The target is a kinase from Enterococcus.

Target sequence: MEVILLMGLQASGKSTFYKRYFSDSHLRLNLDMLNTRYKEKQLLSTCLEISQSVVIDNTNPTKLDRQRYFQLAGRADVTFIGYYFQSKLAECLKRNQQRTGQAHLPEIALKATAAKLELPDFDEGFSQLYYVTQTADQGFDIKEWENEI

Starting antibody Fv, with the heavy chain (HC) and light chain (LC) each numbered sequentially: VH: DVQLQESGPSLVKPSQTLSLTCSVTGDSVSSGTWSWIRKFPGNRLEYMGYVNYKGNIYYNPSLKSRISITRDTSKNQYYLDLNSVTTEDTATYYCANRIGEYWGQGTLVTVSA VL: DIVLTQSPATLSVTPGNSVSLSCRASQSVGPLFHWYQQKSHESPRLLIKYIYSRASGIPSRFSGSGSGTDFTLSINSVETEDFGMYFCQQSSSPNWTFGGGTKLEIK

Co-folded model of the target and the binder:
């Protein structure tokens, strides 16, 4: 089974990426929907028990924040795959202004998250790691994770 | 431009080790992910394994007891060793980057007594 | 392992017509799915990466589509240079696999 971590600033395209590529095969775990880490942990534990692949659709900004998933799901039969979304603050602020309801965030929250972003590393436990950018027309470009991102 | 070139023997006897070298120019072996792929008679492709820029290695499970992939960043080369070969290992061997944006020209290796 | 089944095994077409090549996965694959072309006496060539994206230098008559388990390579207005073998490949699951190939030949 797979545990996929999406990483990056809010409004960077993570939820659209999930819906386009994973919604038919992976359950989405998203703290904005679940509201508590207790619910997140219980659902992830259940998915691990039944071998249901999941996408962790959160900002996941720091290595410490991501470590919880490797500690809970670190088993020989689990594959960890990371997608880090390009997080240019100005572009994410602009896209956030166009979002409504629960998807809209205060500007200071985006700035606070941007300030603490840490790039992922294979040494965290990822077997595959990718860099994602949005293209014009709401598309995505995917690149292999390399030394100089 | 990135270029890859395979080198090594074209004939190997059964039970011996098949050793191939991939020479890379135009990019660094230490900055990307580099793979070995083979094509059997009858057009079947098999992904053999890769080494990433951190030096982490993945092997095809069907080859795991026999395969070794290594690199020499000072020579900008990476290597395939396949132990205990049989006639079923007769194939064209390619080096490539991980998703095959660049491929070597391929080298036919025949395993025969 | 994820098994990729390509169909048809051979596809005969008159140049100028359009074709679609099918690749079916034994279980759902994500965006790490690619198409390759191999002409006689040549190395494989990346055509489409990540389901939809044409690789550098690939003509716009080539396109990829699909999701989940069903994927399609489309060639609009086939040209004589397009004849050869076509392979799909997945990198989603740890044991990365190729399809068995489709031969595109002149009718």
């Amino acid at each position: 089974m797979e545990v996929i971590l999406l990483m990056g600033l809010q409004a960077s395209g993570k939820s659209t990426f999930y819906k386009r590529y994973f919604s038919d095969s992976h359950l989405r775990l998203n703290l904005d929907m679940l509201n508590t880490r207790y619910k997140e942990k219980q659902l992830l534990s259940t998915c691990l028990e039944i071998s249901q692949s999941v996408v962790i659709d959160n900002t996941n900004p720091t290595k410490l924040d991501r470590q919880r998933y490797f500690q809970l799901a670190g088993r020989a039969d689990v594959t960890f795959i990371g997608y880090y979304f390009q997080s240019k603050l100005a572009e994410c602020l602009k896209r956030n202004q166009q979002r409504t309801g629960q998807a809209h965030l205060p500007e200071i929250a985006l700035k606070a998250t941007a300030a603490k972003l840490e790039l992922p590393d294979f040494d965290e436990g990822f077997s595959q790691l990718y860099y994602v950018t949005q293209t014009a027309d709401q598309g995505f470009d995917i690149k292999e994770w390399e030394n100089e991102i | 431009d990135v270029q890859l070139q395979e080198s090594g023997p074209s004939l190997v006897k059964p039970s011996q080790t098949l050793s191939l070298t991939c020479s890379v120019t135009g990019d660094s072996v230490s900055s990307g992910t580099w793979s070995w792929i083979r094509k059997f008679p009858g057009n079947r492709l098999e992904y053999m394994g890769y080494v990433n820029y951190k030096g982490n290695i993945y092997y095809n499970p069907s080859l795991k007891s026999r395969i070794s992939i290594t690199r020499d960043t000072s020579k900008n080369q990476y290597y395939l060793d396949l132990n205990s070969v049989t006639t079923e290992d007769t194939a064209t061997y390619y080096c490539a980057n991980r998703i095959g944006e660049y491929w070597g020209q391929g080298t036919l290796v025949t395993v025969s007594a | 392992d994820i098994v990729l089944t390509q169909s048809p095994a051979t596809l005969s077409v008159t140049p100028g017509n359009s074709v679609s090549l099918s690749c079916r996965a034994s279980q759902s694959v994500g965006p790490l799915f690619h198409w390759y072309q191999q002409k006689s006496h040549e190395s494989p060539r990346l055509l489409i990466k990540y389901i939809y994206s044409r690789a550098s230098g690939i003509p716009s008559r080539f396109s990829g589509s699909g999701s989940g388990t069903d994927f399609t390579l489309s060639i609009n207005s086939v040209e004589t240079e397009d004849f050869g073998m076509y392979f799909c490949q997945q990198s989603s699951s740890p044991n990365w696999t190729f399809g068995g190939g489709t031969k595109l030949e002149i009718k």

All structures and binding effects here are model predictions, so experiments might show something different.

## Round 1

HC Y53N + HC R98T gave a predicted loss against the starting baseline. Y53 in CDR-H2 had rested against target F122 and N147, while R98 in CDR-H3 formed a salt bridge with target E144 and a hydrogen bond to Q128. The variant could not be placed reliably, perhaps because it gave up both a ring and a complementary charge.

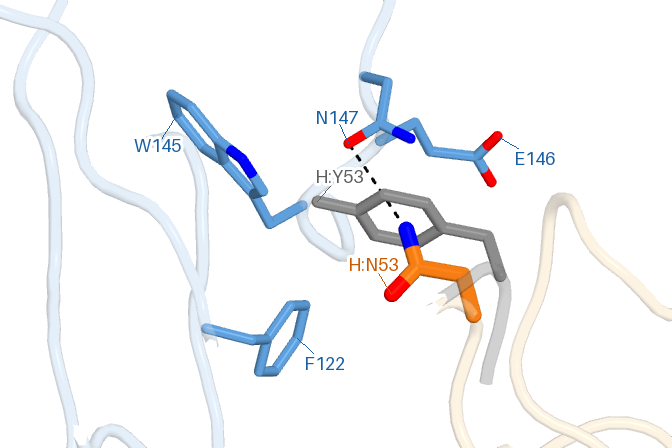
HC Y53N near target F122 and N147, with the old side chain gray, the new one orange and target residues blue. The close-ups each come from a single predicted structure, whose polar contacts are dashed; a bond that most other predictions lack is treated as absent in the text.

## Round 2

With HC Y53Q + LC S53I, predicted affinity decreased. LC S53 had only grazed target F140, whereas HC Y53 made substantial contact. The binding mode became uncertain, possibly because flexible, polar glutamine replaced a flat ring poorly.

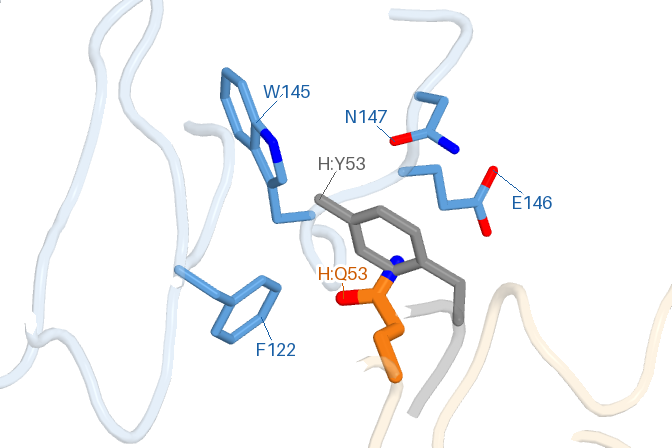
HC Y53Q beside target F122, W145, E146 and N147.

## Round 3

HC Y50G + LC P31W was expected to be a much weaker binder. HC Y50 had brushed target S127, and P31 in CDR-L1 had nestled among target Y21, F22, Y83 and I142. No dependable pose emerged; tryptophan may have been too bulky for that hydrophobic niche.

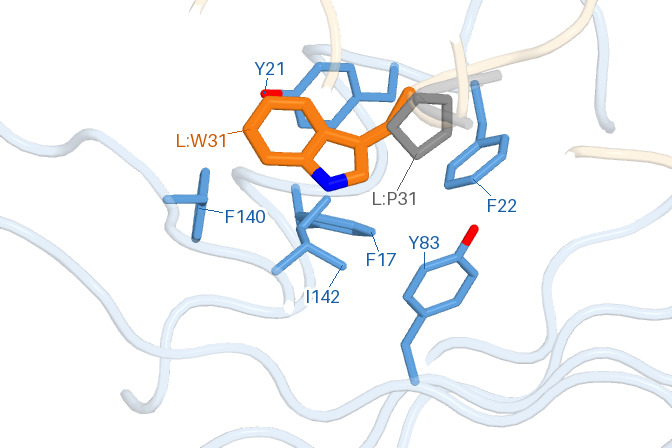
LC P31W, laid onto the earlier pose, near target Y21, F22, Y83 and I142.

## Round 4

LC Y50V + LC I51P was predicted to be harmless but no better, so the baseline stayed. In CDR-L2, V50 kept the contact with target I142 and added Y21, while P51 still lay against Y21. LC K49 also gained a salt bridge with target D141. Smaller nonpolar side chains apparently sufficed here.

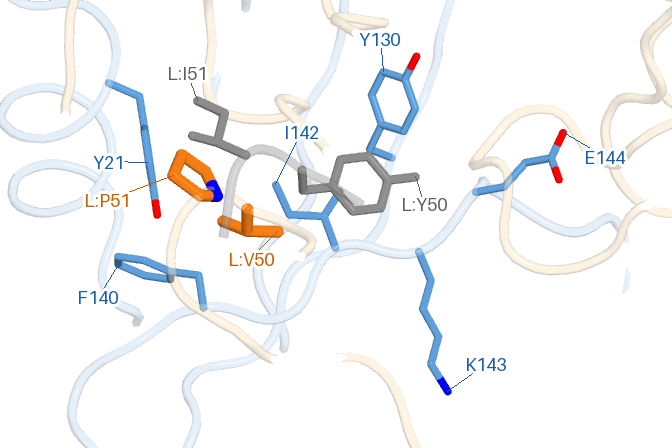
LC Y50V + LC I51P near target Y21 and I142.

## Round 5

A large predicted loss followed LC G30L + LC L32Q. G30 had skimmed target Y21 and F22, and L32 had leaned on target Y130. The model found no convincing placement. Leucine at 30 could have crowded the surface or restricted a backbone that glycine left free.

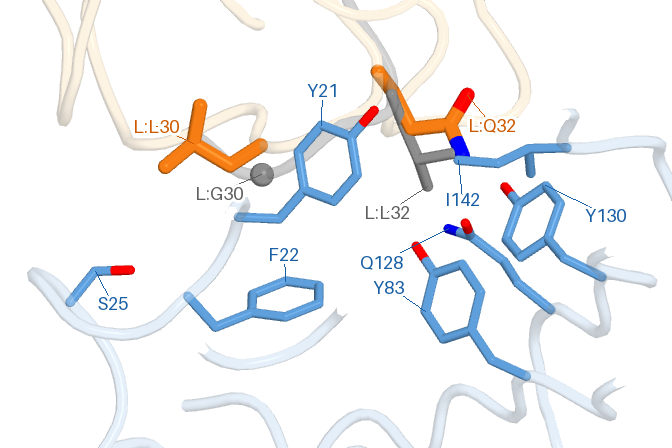
LC G30L + LC L32Q near target Y21, F22 and Y130.

## Round 6

HC S30K + HC G32K was computed to be favorable and became the baseline. In CDR-H1, K30 only grazed target N147, as serine had, and position 32 still lacked a steady partner. Elsewhere, HC Y50 gained a hydrogen bond to the target S127 backbone, and HC R98 settled against target Y130. The lysines' own contacts did not explain the gain, though positive charge might suit this acidic region.

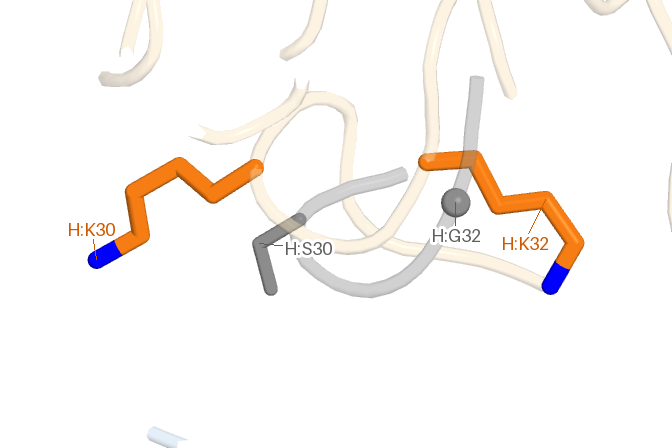
HC S30K + HC G32K, with no target residue close enough to draw.

## Round 7

Predicted affinity fell sharply with HC S31Y + HC N56D. S31 had lightly touched target N147, and N56 had bordered target F122 and D123. The pose became unreliable. Tyrosine may have needed too much room, or aspartate may have repelled D123.

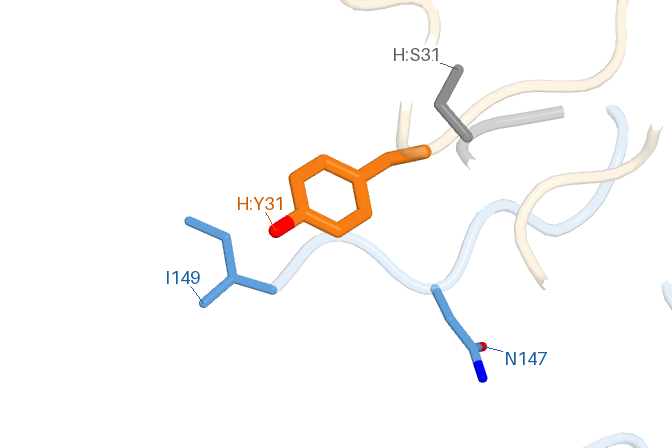
HC S31Y near target N147 and I149.

## Round 8

HC Y53G + HC N56Y + LC I51V was computed to be strongly unfavorable. Y53 had spanned target F122, W145, E146 and N147, but glycine retained only a faint contact with N147. Neither Y56 nor V51 held a steady partner, and HC Y50 lost its bond to target S127. Removing the ring plausibly cost the most.

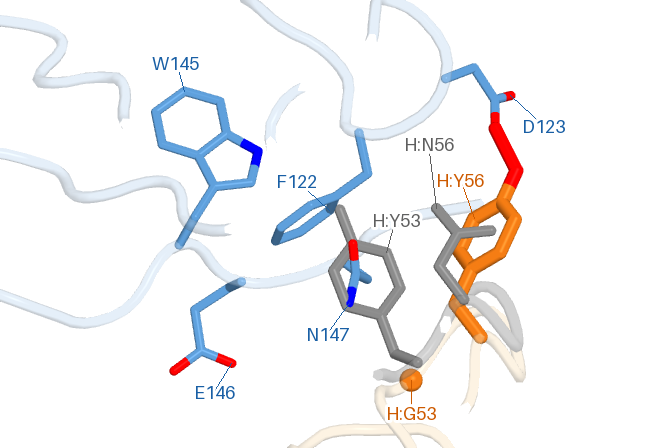
HC Y53G + HC N56Y near target F122, D123 and N147.

## Round 9

LC S28A + LC S92D was predicted to be very harmful. S28 had lain at the edge of target D24 and S25, and S92 in CDR-L3 near target E2, I81 and Q128. The variant had no well-defined pose, possibly because D92 put negative charge beside E2.

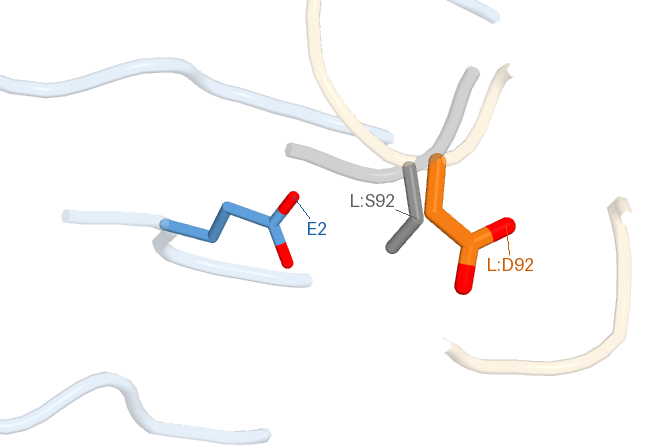
LC S92D beside target E2.

## Round 10

LC S91Q + LC P94K produced a large predicted loss. The backbone hydrogen bond from position 91 to target Q128 vanished, and K94 brushed target S127 where proline had brushed T79. The binder shifted, making new contacts but pulling HC Y53 off target F122 and N147. Longer CDR-L3 side chains may have disturbed the fit across both chains.

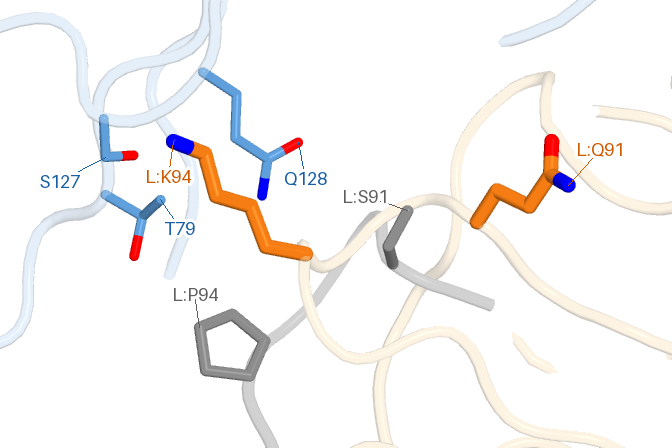
LC S91Q + LC P94K near target T79, S127 and Q128.

## Round 11

HC N52Y + LC P31T + LC L32M was expected to bind far more weakly. N52 had just reached target F122, while P31 and L32 had covered the aromatic patch around target Y21, Y83 and Y130. With no trustworthy pose, the cause stayed unclear, although threonine lacks proline's rigid, nonpolar ring.

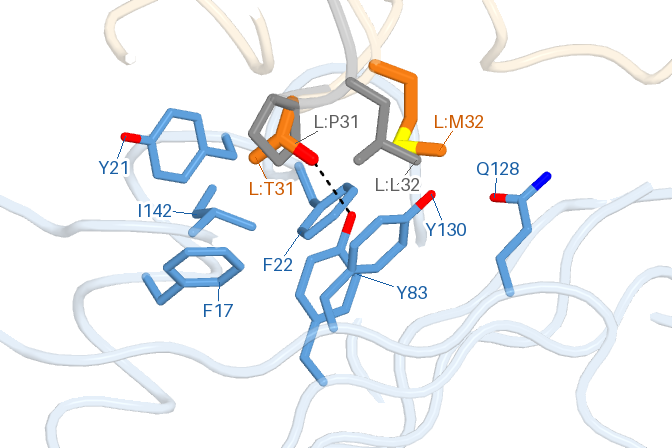
LC P31T + LC L32M near target Y21, Y83 and Y130.

## Round 12

For LC P31K + LC S91Q, predicted affinity decreased steeply. Lysine introduced charge where proline had met hydrophobic side chains, and glutamine again replaced the serine whose backbone bonded to target Q128. Either could account for the unresolved pose.

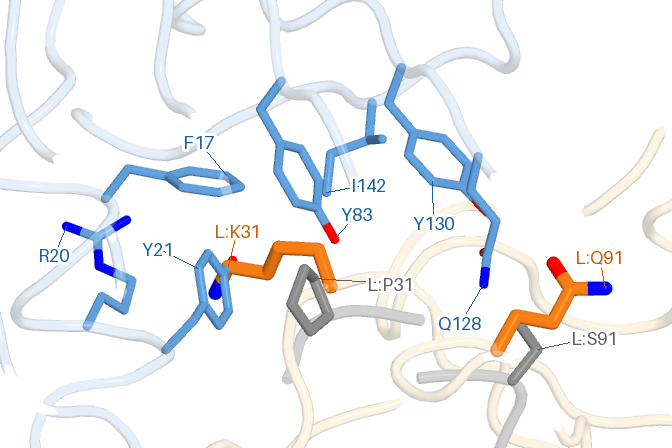
LC P31K + LC S91Q, laid onto the earlier pose, near target Y21, Y83 and Q128.

## Round 13

HC T33N + HC Y53F brought a large predicted gain and was adopted as the baseline. T33 had scarcely reached target E144, whereas N33 pressed against it and hydrogen-bonded to both E144 and the W145 backbone. F53 kept all of tyrosine's partners, suggesting the hydroxyl was dispensable. HC S31 gained a backbone-to-backbone bond with target N147, although HC R98 left target Y130. The contacts pointed toward asparagine's amide, but neither mutation was tested alone.

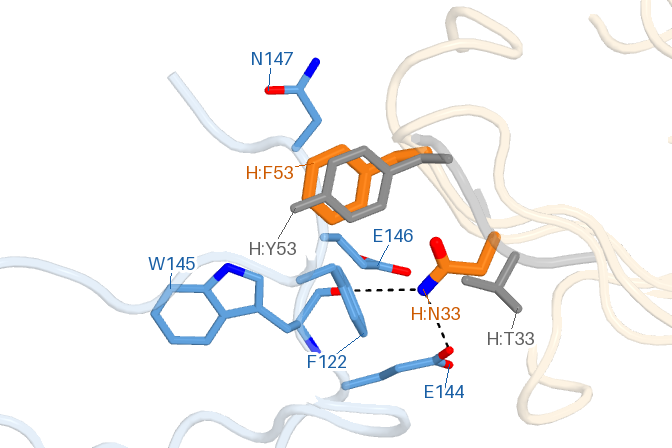
HC T33N + HC Y53F near target F122, E144, W145 and N147.

## Round 14

HC Y50H + HC F53D was computed to be highly unfavorable. H50 lost the light contact with target S127. D53 still met target F122 and hydrogen-bonded to N147, but gave up W145 and E146. The new hydrogen bonds from HC S31 and N33 disappeared too. A small acid seemed a poor substitute for a ring in acidic surroundings.

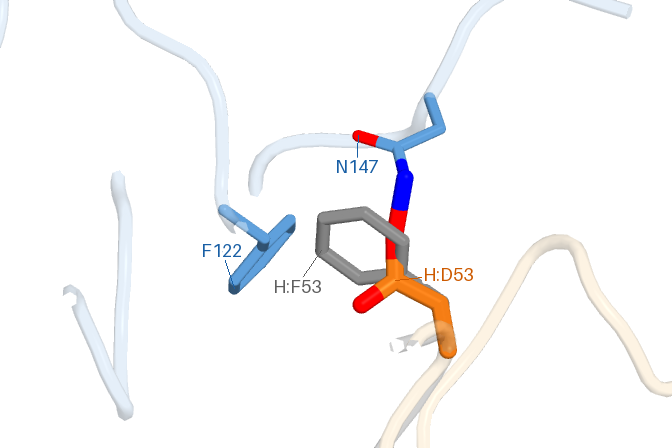
HC F53D near target F122 and N147, with the old binder laid onto the new pose.

## Round 15

LC S28P + LC L32D left predicted affinity essentially unchanged and was not kept. P28 sat more closely against target S25, and D32 stayed against target Y130 while adding a hydrogen bond to it. However, LC S91 and S92 lost their bonds to target Q128, and S92 its bond to E2, so gains and losses may have canceled.

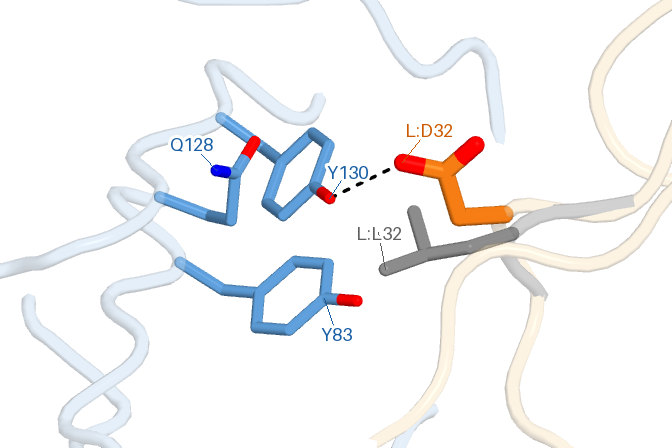
LC L32D near target Y83, Q128 and Y130.

## Round 16

LC V29L + LC S91D + LC S92I was predicted to be helpful and became the baseline. L29 made a slight new contact with target Y21. D91 preserved the backbone bond to target Q128, unlike Q91 earlier. I92 traded serine's hydrogen bonds to target E2 and Q128 for packing against E2. LC L32 also reached target I81, LC S93 bonded through its backbone to target T79, and HC R98 regained target Y130. Closer overall fit may explain the gain.

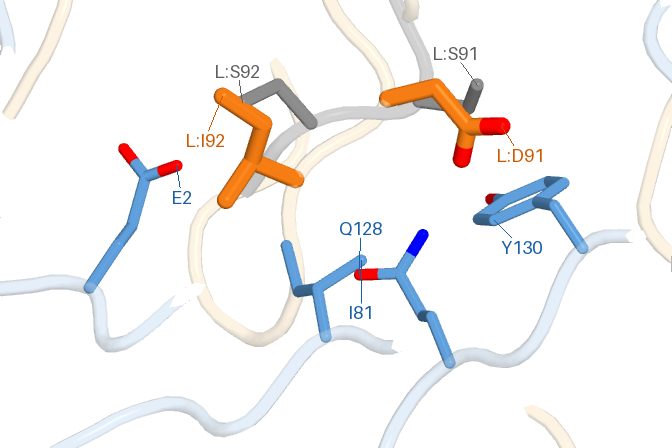
LC S91D + LC S92I near target E2, I81, Q128 and Y130.

## Round 17

HC F53L + LC G30V + LC P31S was expected to be a far weaker binder and was dropped. L53 retained target F122 and E146 but lost W145 and N147. V30 met target F22, while S31 kept Y21 and hydrogen-bonded to Y83 but abandoned F17, F22 and I142. CDR-H1 also lost backbone bonds to the target. One new polar contact apparently could not replace the surface both rings had covered.

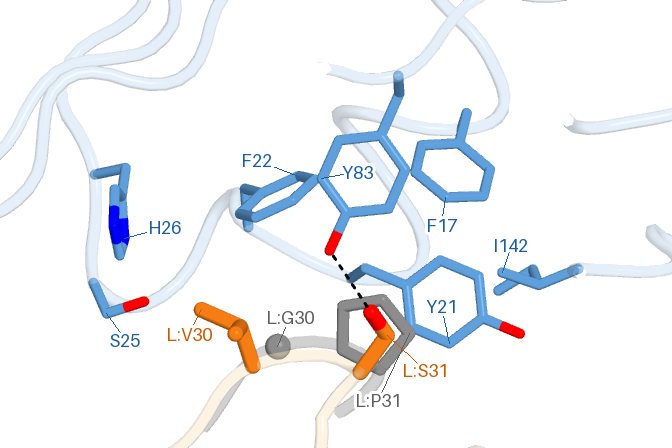
LC G30V + LC P31S near target F17, Y21, F22, Y83 and I142.

## The overall best

The round 16 design was best, with a large predicted gain over the start and a confidently modelled interface. It carried HC S30K + G32K + T33N + Y53F and LC V29L + S91D + S92I.

Final sequence: VH: DVQLQESGPSLVKPSQTLSLTCSVTGDSVKSKNWSWIRKFPGNRLEYMGYVNFKGNIYYNPSLKSRISITRDTSKNQYYLDLNSVTTEDTATYYCANRIGEYWGQGTLVTVSA VL: DIVLTQSPATLSVTPGNSVSLSCRASQSLGPLFHWYQQKSHESPRLLIKYIYSRASGIPSRFSGSGSGTDFTLSINSVETEDFGMYFCQQDISPNWTFGGGTKLEIK

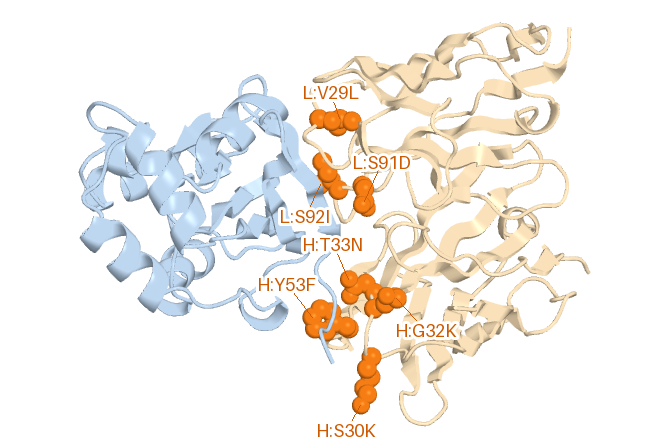
The final complex, with the target pale blue, the binder pale orange and changed side chains as orange spheres.

## What the predictions favor

The predictions favored an aromatic ring at HC 53, covering target F122 and W145 through N147, and compact proline at LC 31, among target F17, Y21, F22, Y83 and I142. Every variant that replaced the aromatic ring or the proline lost predicted affinity, although each carried other mutations too.

Around the target's acidic residues, they favored positive charges and hydrogen-bond donors. In the final model, HC K54 paired with target D121 and D123, HC R98 with E144, and HC K32 with E146, while HC N33 bonded to the target W145 backbone. In CDR-L3, short serine or aspartate at LC 91 preserved the backbone bond to target Q128, and uncharged isoleucine at LC 92 fitted against target E2. LC 32, 50 and 51 tolerated some substitutions.

Choices to avoid, judging from combined mutations, were added acids near target E2, D123 or E146, glutamine at LC 91, and larger side chains at LC 30 or HC 31.